Reading a nanobody interface against a Klebsiella FimD/PapC C-terminal domain

The target is a FimD/PapC C-terminal domain-containing protein from Klebsiella, possibly just one domain of it. The site is a patch of strands and loops that mixes aromatic, aliphatic and charged side chains.

Target: MKISYQARQGYPLLITVTGAAHPLPFGTEVHDASGRTVGYVGQGGQIYARVEQVRGVLTVRAGEQSCRLAYVLSNGQAETLEQLSLRCE

Starting nanobody: QVQLVESGGGLVQAGASLRLSCAASGSIYSYPTKRLGWYRQAPGKQRELVAAIFSIVNKANYADSVKGRFTISRDRAKNMVYLQMNSLKPEDTAVYYCNFWGFGGSGSEHSWGQGTQVTVSS

Here is the predicted structure of the unmutated complex.
Amino acid sequence: MKISYQARQGYPLLITVTGAAHPLPFGTEVHDASGRTVGYVGQGGQIYARVEQVRGVLTVRAGEQSCRLAYVLSNGQAETLEQLSLRCE
Amino acid sequence: QVQLVESGGGLVQAGASLRLSCAASGSIYSYPTKRLGWYRQAPGKQRELVAAIFSIVNKANYADSVKGRFTISRDRAKNMVYLQMNSLKPEDTAVYYCNFWGFGGSGSEHSWGQGTQVTVSS
Repeated sequence: MKISYQARQGYPLLITVTGAAHPLPFGTEVHDASGRTVGYVGQGGQIYARVEQVRGVLTVRAGEQSCRLAYVLSNGQAETLEQLSLRCE
Repeated sequence: QVQLVESGGGLVQAGASLRLSCAASGSIYSYPTKRLGWYRQAPGKQRELVAAIFSIVNKANYADSVKGRFTISRDRAKNMVYLQMNSLKPEDTAVYYCNFWGFGGSGSEHSWGQGTQVTVSS
């Protein structure tokens, strides 16, 4: 049973990034389409994030490098970690 | 609002250990997803993320410069976050900041502690 104090449910994500020209730096912010911070780049260049829609776009900016990650959740079960492999575009 | 108070900094010799503590209070549980972590900033350098725990996976992540020497941990019952720093080097000298990012709902919160000085002499 989940105990929640939030008005909205979300989808936590663990994202393996492919196709980046350079490894994404540890600690870099990840933003959603509205510009809100929704995650960060963790160890090994993986992205930890929480989104509120079953599809969307995430953006990571690291100096000159910019990475657009389009996602569609396969399970779409709220508050259940979903692991994705997304191409940096 | 989340408040963070660090303690445990000090002056030590190279090779020594220190344990930093961060007491967290306030609306921590208002965020279903959170990252708790430690940043550091040496004089004249940019603040850098040192270690973090992403709450939903409860997994620690470390900067390459501290892997194998530093361990982040959390005591949820006491709302404490710790950074065990072993095999300290002069380059670890910095102000260490506890950091909270809460995510969820219609917003997010990014909170910082006041910092605690760690000085490692050679």

All structures and binding outcomes here are computational estimates, and none has been measured. Numbering runs sequentially along each chain, without an antibody scheme. Edits always belong to the binder, and target residues are marked as such. Each variant is built on, and compared with, the current lead, initially the starting nanobody.

Q: K34 in CDR1 has no steady contact, and V57 in CDR2 rests on target Y48 and L81. Which way does binding move with K34E and V57T?

A: No change is predicted, so the lead stays. E34 finds no partner either, while T57, shaped much like valine, keeps target Y48 but lets go of L81.

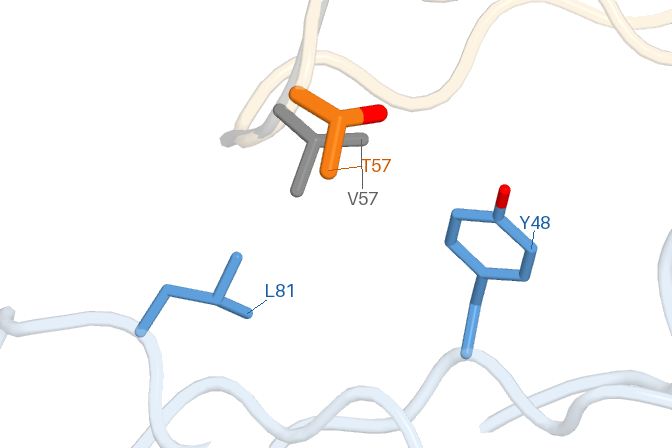
V57T beside target Y48 and L81, with the old side chain gray, the new one orange and target residues blue. In every panel, a dashed line is a polar contact in that particular model; the text counts only contacts that most of the models share.

Q: N61 in CDR2 lies against target F26 and hydrogen-bonds to Y48 and the Q43 backbone. In CDR3, W101 touches target E29 and T37, and G104 grazes R50 and E52. What happens with N61H, W101M and G104D?

A: Predicted binding deteriorates sharply, and no reliable complex emerges. Histidine may not reproduce asparagine's hydrogen bonds, and methionine lacks tryptophan's broad face, but the causes cannot be separated.

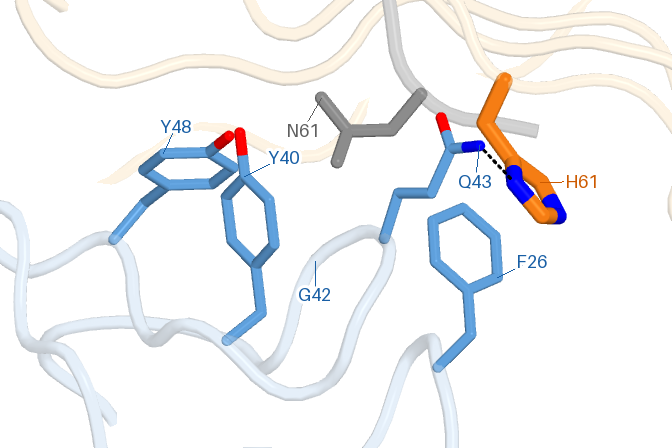
N61H with target F26, Q43 and Y48.

Q: In CDR1, S30 has no steady contact and T33 hydrogen-bonds to target R50. K59 in CDR2 brushes target Q46 and Y48. How does a variant with S30Y, T33V and K59H compare?

A: It is predicted to fall far below the lead, with no dependable pose. Valine lacks the hydroxyl that could bond to target R50, one possible cause among three.

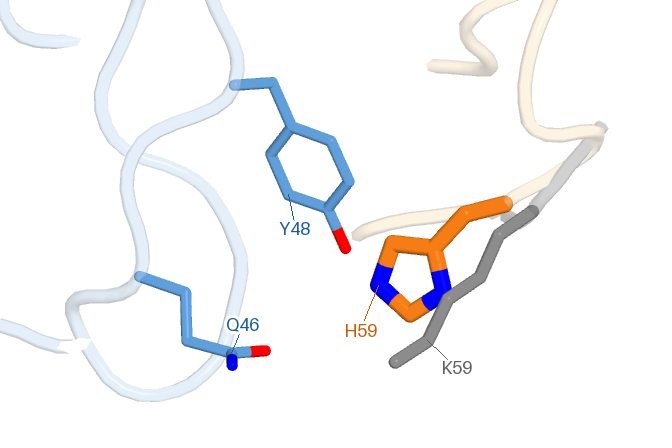
K59H laid onto the earlier pose, near target Q46 and Y48.

Q: F54 in CDR2 sits on target Y40, Y48 and A49, and the backbone of S106 in CDR3 bonds to target R36. What is the net effect of F54L and S106W?

A: A large loss is predicted, and the binder's placement becomes uncertain. Leucine may fit the two tyrosines less well than a flat ring, or tryptophan may crowd CDR3.

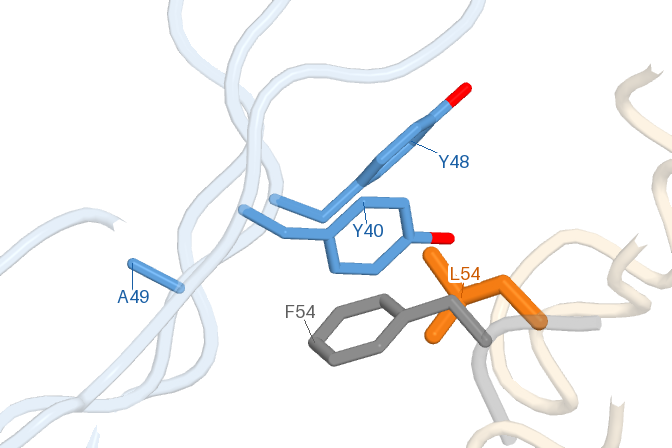
F54L with target Y40, Y48 and A49.

Q: A60 in CDR2 just reaches target Q43, and S106 has its backbone bond to target R36. Which way do A60Y and S106T move binding?

A: Steeply downward, by prediction, again without a credible pose. Both add bulk, which may disturb the nearby backbone hydrogen bonds.

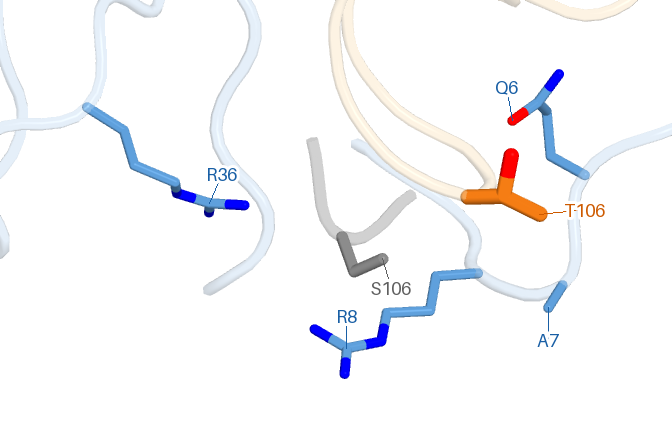
S106T laid onto the earlier pose, near target R8 and R36.

Q: I56 in CDR2 touches target P12, F103 in CDR3 covers target V38, and G104 skims target R50 and E52. What happens with I56E, F103Q and G104T?

A: Modelled binding deteriorates. E56 keeps target P12 and forms a salt bridge with R50, but also approaches the negative E79. Q103 stays on target V38, T104 has no steady contact, and W101 trades target E29 for V38 and G39. Repulsion and polar groups on greasy surfaces may outweigh the new bridge.

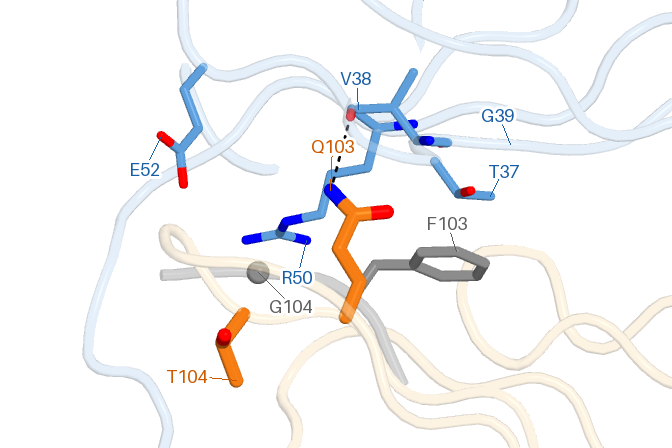
F103Q and G104T with target V38, R50 and E52.

Q: R35 in CDR1 lies on target Y40, and A60 grazes target Q43. How do R35L and A60F fare against the lead?

A: They are predicted to underperform it. Both positions keep those contacts, but N61 loses its hydrogen bond to target Y48. That may matter, as may losing arginine's flat, charged tip, which suits aromatic rings.

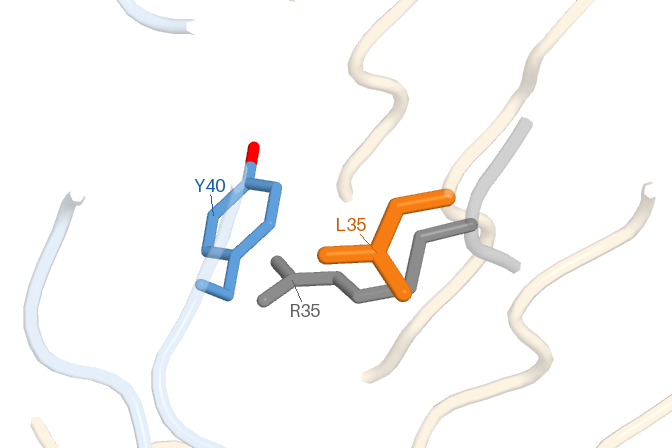
R35L beside target Y40.

Q: P32 in CDR1 leans on target R50, while K34 and CDR2's S55 have no steady partners. What is the net effect of P32E, K34E and S55A?

A: A large gain is predicted, and this becomes the current lead. The pose shifts, and E34 forms salt bridges with target R8 and R50. E32 only brushes target Y5 and R8, and A55 makes no steady contact. F54 gains target G42, W101 gains target V38, and S108 bonds to the target T37 backbone. T33 leaves target R50, V57 leaves target L81, and N61 loses its bond to target Y48.

Acid meeting arginine is the likely benefit. Yet K34E found no partner earlier, so it probably needs its companions here.

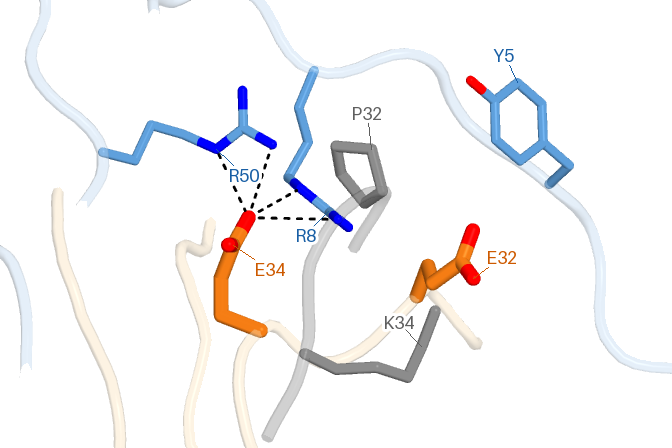
P32E and K34E with target Y5, R8 and R50, the old binder laid onto the new pose.

Q: S30 now grazes target I3 and S4, F54 covers target Y40, G42 and Y48, and W101 spans target T37 through Y40. Which way does binding go with S30D, F54W and W101Y?

A: The prediction drops sharply. In a shifted pose, D30 has no steady contact, W54 exchanges target G42 for A49, and Y101 retains only target T37. Being aromatic is apparently not enough, and ring size may matter too.

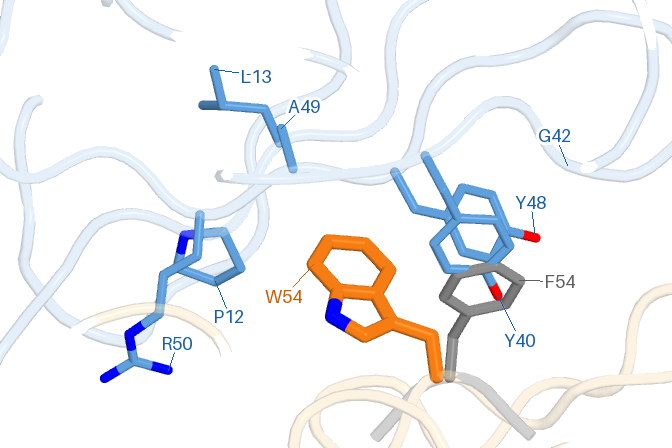
F54W among target Y40, G42, Y48 and A49.

Q: In CDR3, S108 hydrogen-bonds to the target T37 backbone and H110 to target Y40. What happens with S108N and H110W?

A: Binding is expected to weaken. The pose moves, neither new residue holds a contact, and F103 slips from target V38 to E52. The larger side chains probably cannot recreate the bonding geometry.

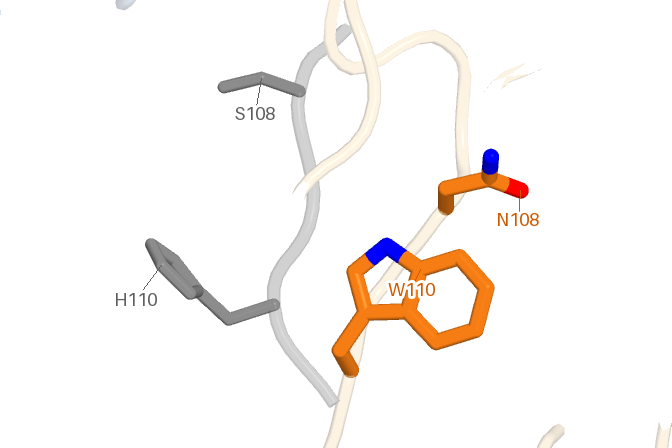
S108N and H110W, the old binder laid onto the new pose.

Q: V57 rests on target Y48, and G105 in CDR3 has no steady contact. How does a variant with V57T and G105R compare?

A: It is predicted to outperform the lead and takes its place. T57 still rests on target Y48 and R105 finds no steady partner, so the contacts do not explain the gain.

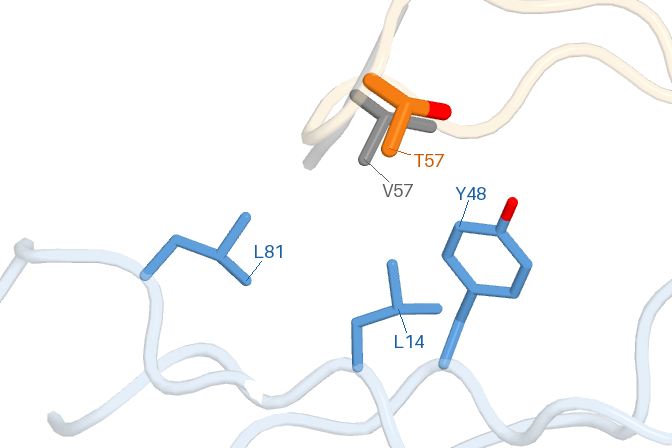
V57T with target L14, Y48 and L81.

Q: In CDR1, S27 and I28 brush target I3 and S4 respectively, while F54 sits on target Y40, G42 and Y48. What is the net effect of S27Y, I28T and F54M?

A: A large predicted loss, with no trustworthy pose. Flexible methionine may be a poor substitute for a rigid ring, though the CDR1 edits could contribute.

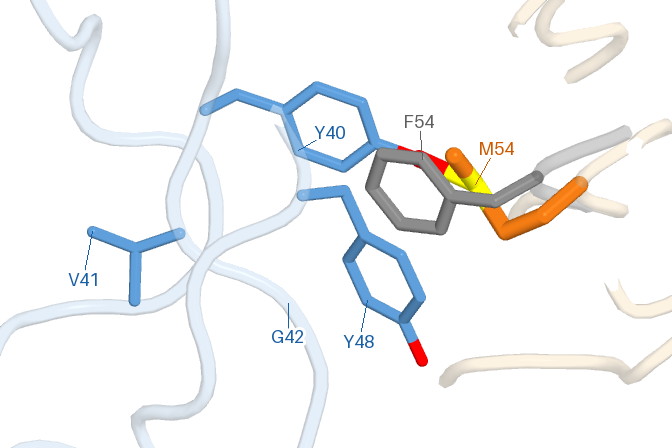
F54M with target Y40, G42 and Y48.

Q: E34 forms a salt bridge with target R50, and F103 touches target V38 and R50. Which way does binding move with E34D and F103L?

A: It is predicted to stay level, so neither edit is kept. D34 bridges target R8 and R50, L103 touches target R36, V38 and R50, and S108 loses its bond to target T37. Preserving an acid and a hydrophobe seems sufficient, though opposing effects could cancel.

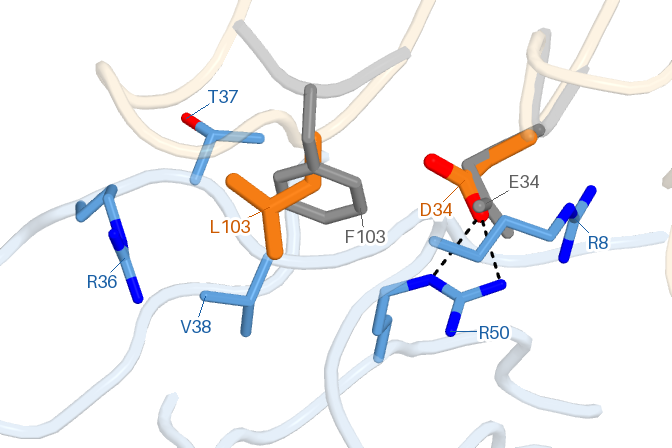
F103L and E34D with target R8, R36, V38 and R50.

Q: R35 lies on target Y40, and F103 on target V38 and R50. What happens with R35T and F103N?

A: Predicted binding deteriorates greatly. The pose shifts, T35 has no steady contact, and N103 keeps only target R50. The E34 salt bridge and the S108 hydrogen bond also vanish. These shorter, polar residues probably remove packing that holds the acid in position.

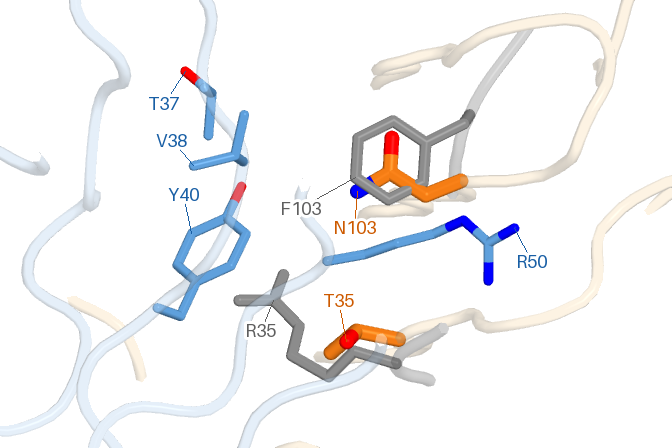
F103N and R35T with target V38, Y40 and R50.

Q: T33, G104 and R105 have no steady contacts in the current lead. How do T33Y, G104K and R105I fare?

A: They are predicted to underperform badly, leaving no reliable complex. Lost contacts cannot explain this. Perhaps the loop needs glycine's flexibility, or the added bulk or lysine's charge sits poorly near the target's arginines.

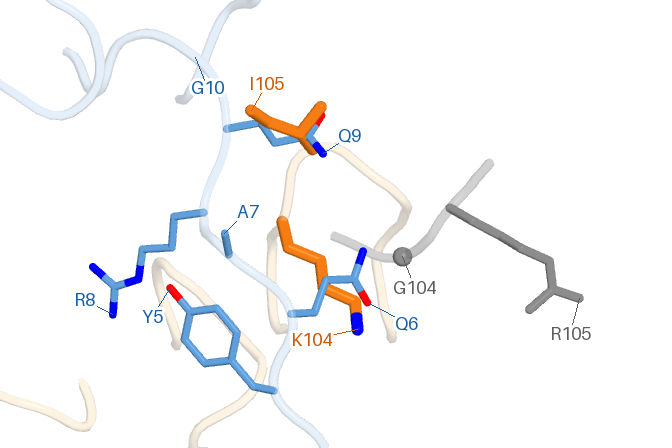
R105I and G104K laid onto the earlier pose, near target Q6, A7 and R8.

Q: R35, F54 and H110 all meet target Y40, and F54 also touches target G42 and Y48. What is the net effect of R35W, F54Y and H110M?

A: The computed loss is large. In a shifted pose, W35 covers target Y40 and Y48, while Y54 keeps target Y48 and bonds to the L13 and A49 backbones. M110 has no steady contact, and T57 leaves target Y48. The new bonds apparently cannot compensate for rearranging the contacts around both tyrosines.

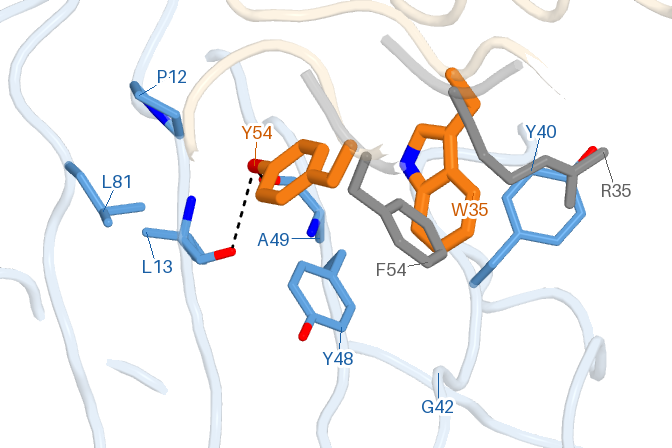
F54Y and R35W with target L13, Y40, Y48 and A49.

Q: Y31 in CDR1 rests on target I3 and S4, and F103 on target V38 and R50. Which way does binding go with Y31I and F103L?

A: Upward, by prediction, and this becomes the current lead. I31 has no steady contact, L103 keeps both partners, and S108 loses its bond to target T37. The contacts offer no clear reason. F103L was level alongside E34D, which hints at Y31I without isolating it.

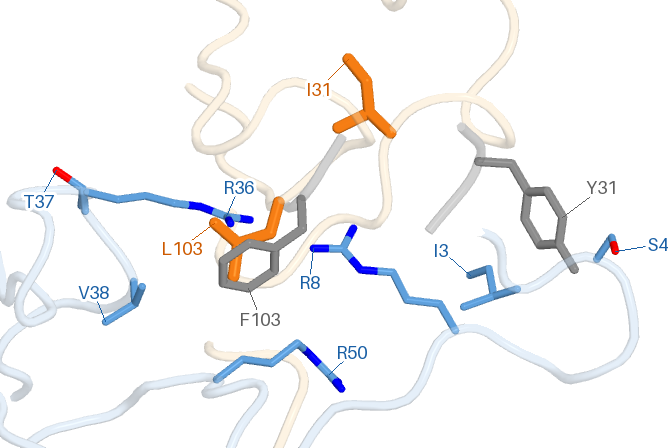
F103L and Y31I with target I3, S4, V38 and R50.

Q: In CDR3, G107 skims target R36 and S108 touches target T37. What happens with G107P and S108T?

A: Modelled binding falls sharply. The pose shifts and both positions lose contact. Proline and branched threonine restrict the backbone, possibly preventing the turn this loop needs.

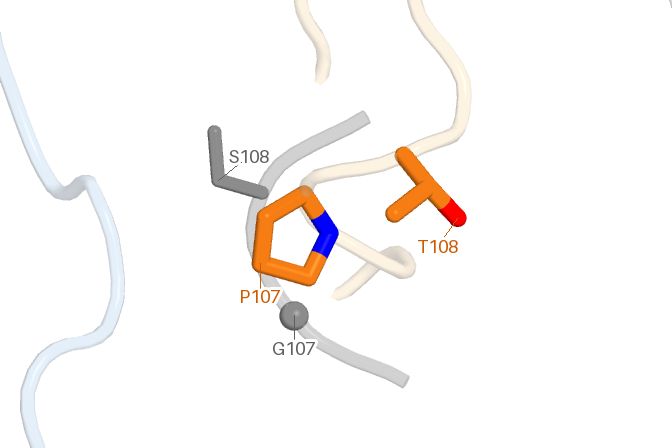
S108T and G107P, the old binder laid onto the new pose.

Q: F54 covers target Y40, G42 and Y48, and W101 covers target V38, G39 and Y40. How does a variant with F54I and W101Y compare?

A: It is predicted to trail far behind, with no convincing pose. Both edits shrink side chains flanking target Y40, probably loosening the centre of the interface.

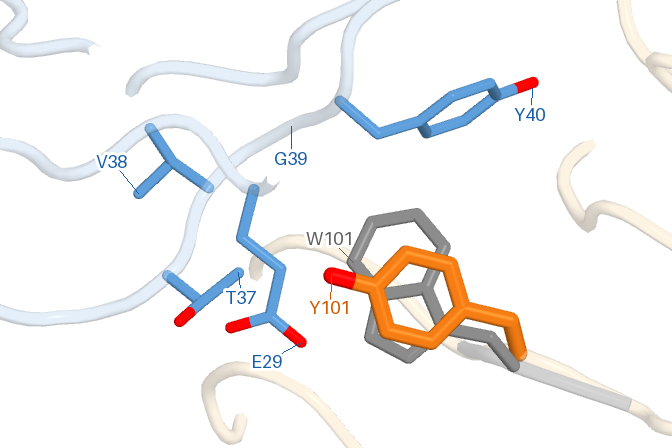
W101Y with target T37, V38, G39 and Y40.

The best design overall carries Y31I, P32E, K34E, S55A, V57T, F103L and G105R. It is predicted to bind far better than the start, with a confidently modelled interface.

Final nanobody: QVQLVESGGGLVQAGASLRLSCAASGSIYSIETERLGWYRQAPGKQRELVAAIFAITNKANYADSVKGRFTISRDRAKNMVYLQMNSLKPEDTAVYYCNFWGLGRSGSEHSWGQGTQVTVSS

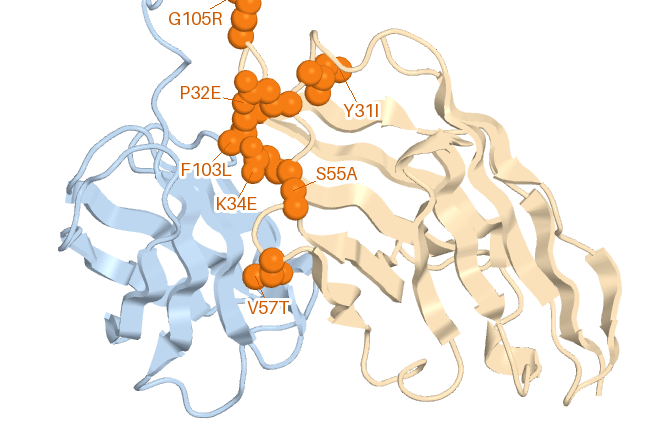
The final complex, with the target pale blue, the binder pale orange and side chains that differ from the start as orange spheres.

What does this target want? The predictions favor surrounding target Y40 with the binder's R35, F54, W101 and H110, with F54 and T57 also resting on target Y48. Every variant replacing one of those first four fared worse, although always alongside other edits. They also favor an acid at binder position 34, glutamate or aspartate, facing target R50, and a hydrophobe at 103, leucine or phenylalanine, over target V38. Around this core, the binder's L49, N61 and A63 cover target F26, N61 and the Y62 backbone bond to target Q43, and I56 meets target P12 and L81.

The predictions argue against resizing the rings at binder positions 54 and 101, putting polar side chains at 103, placing an acid near target E79, and enlarging or stiffening G104 or the stretch from S106 to S108. A new salt bridge or hydrogen bond is no guarantee of better predicted binding when the packing around it changes.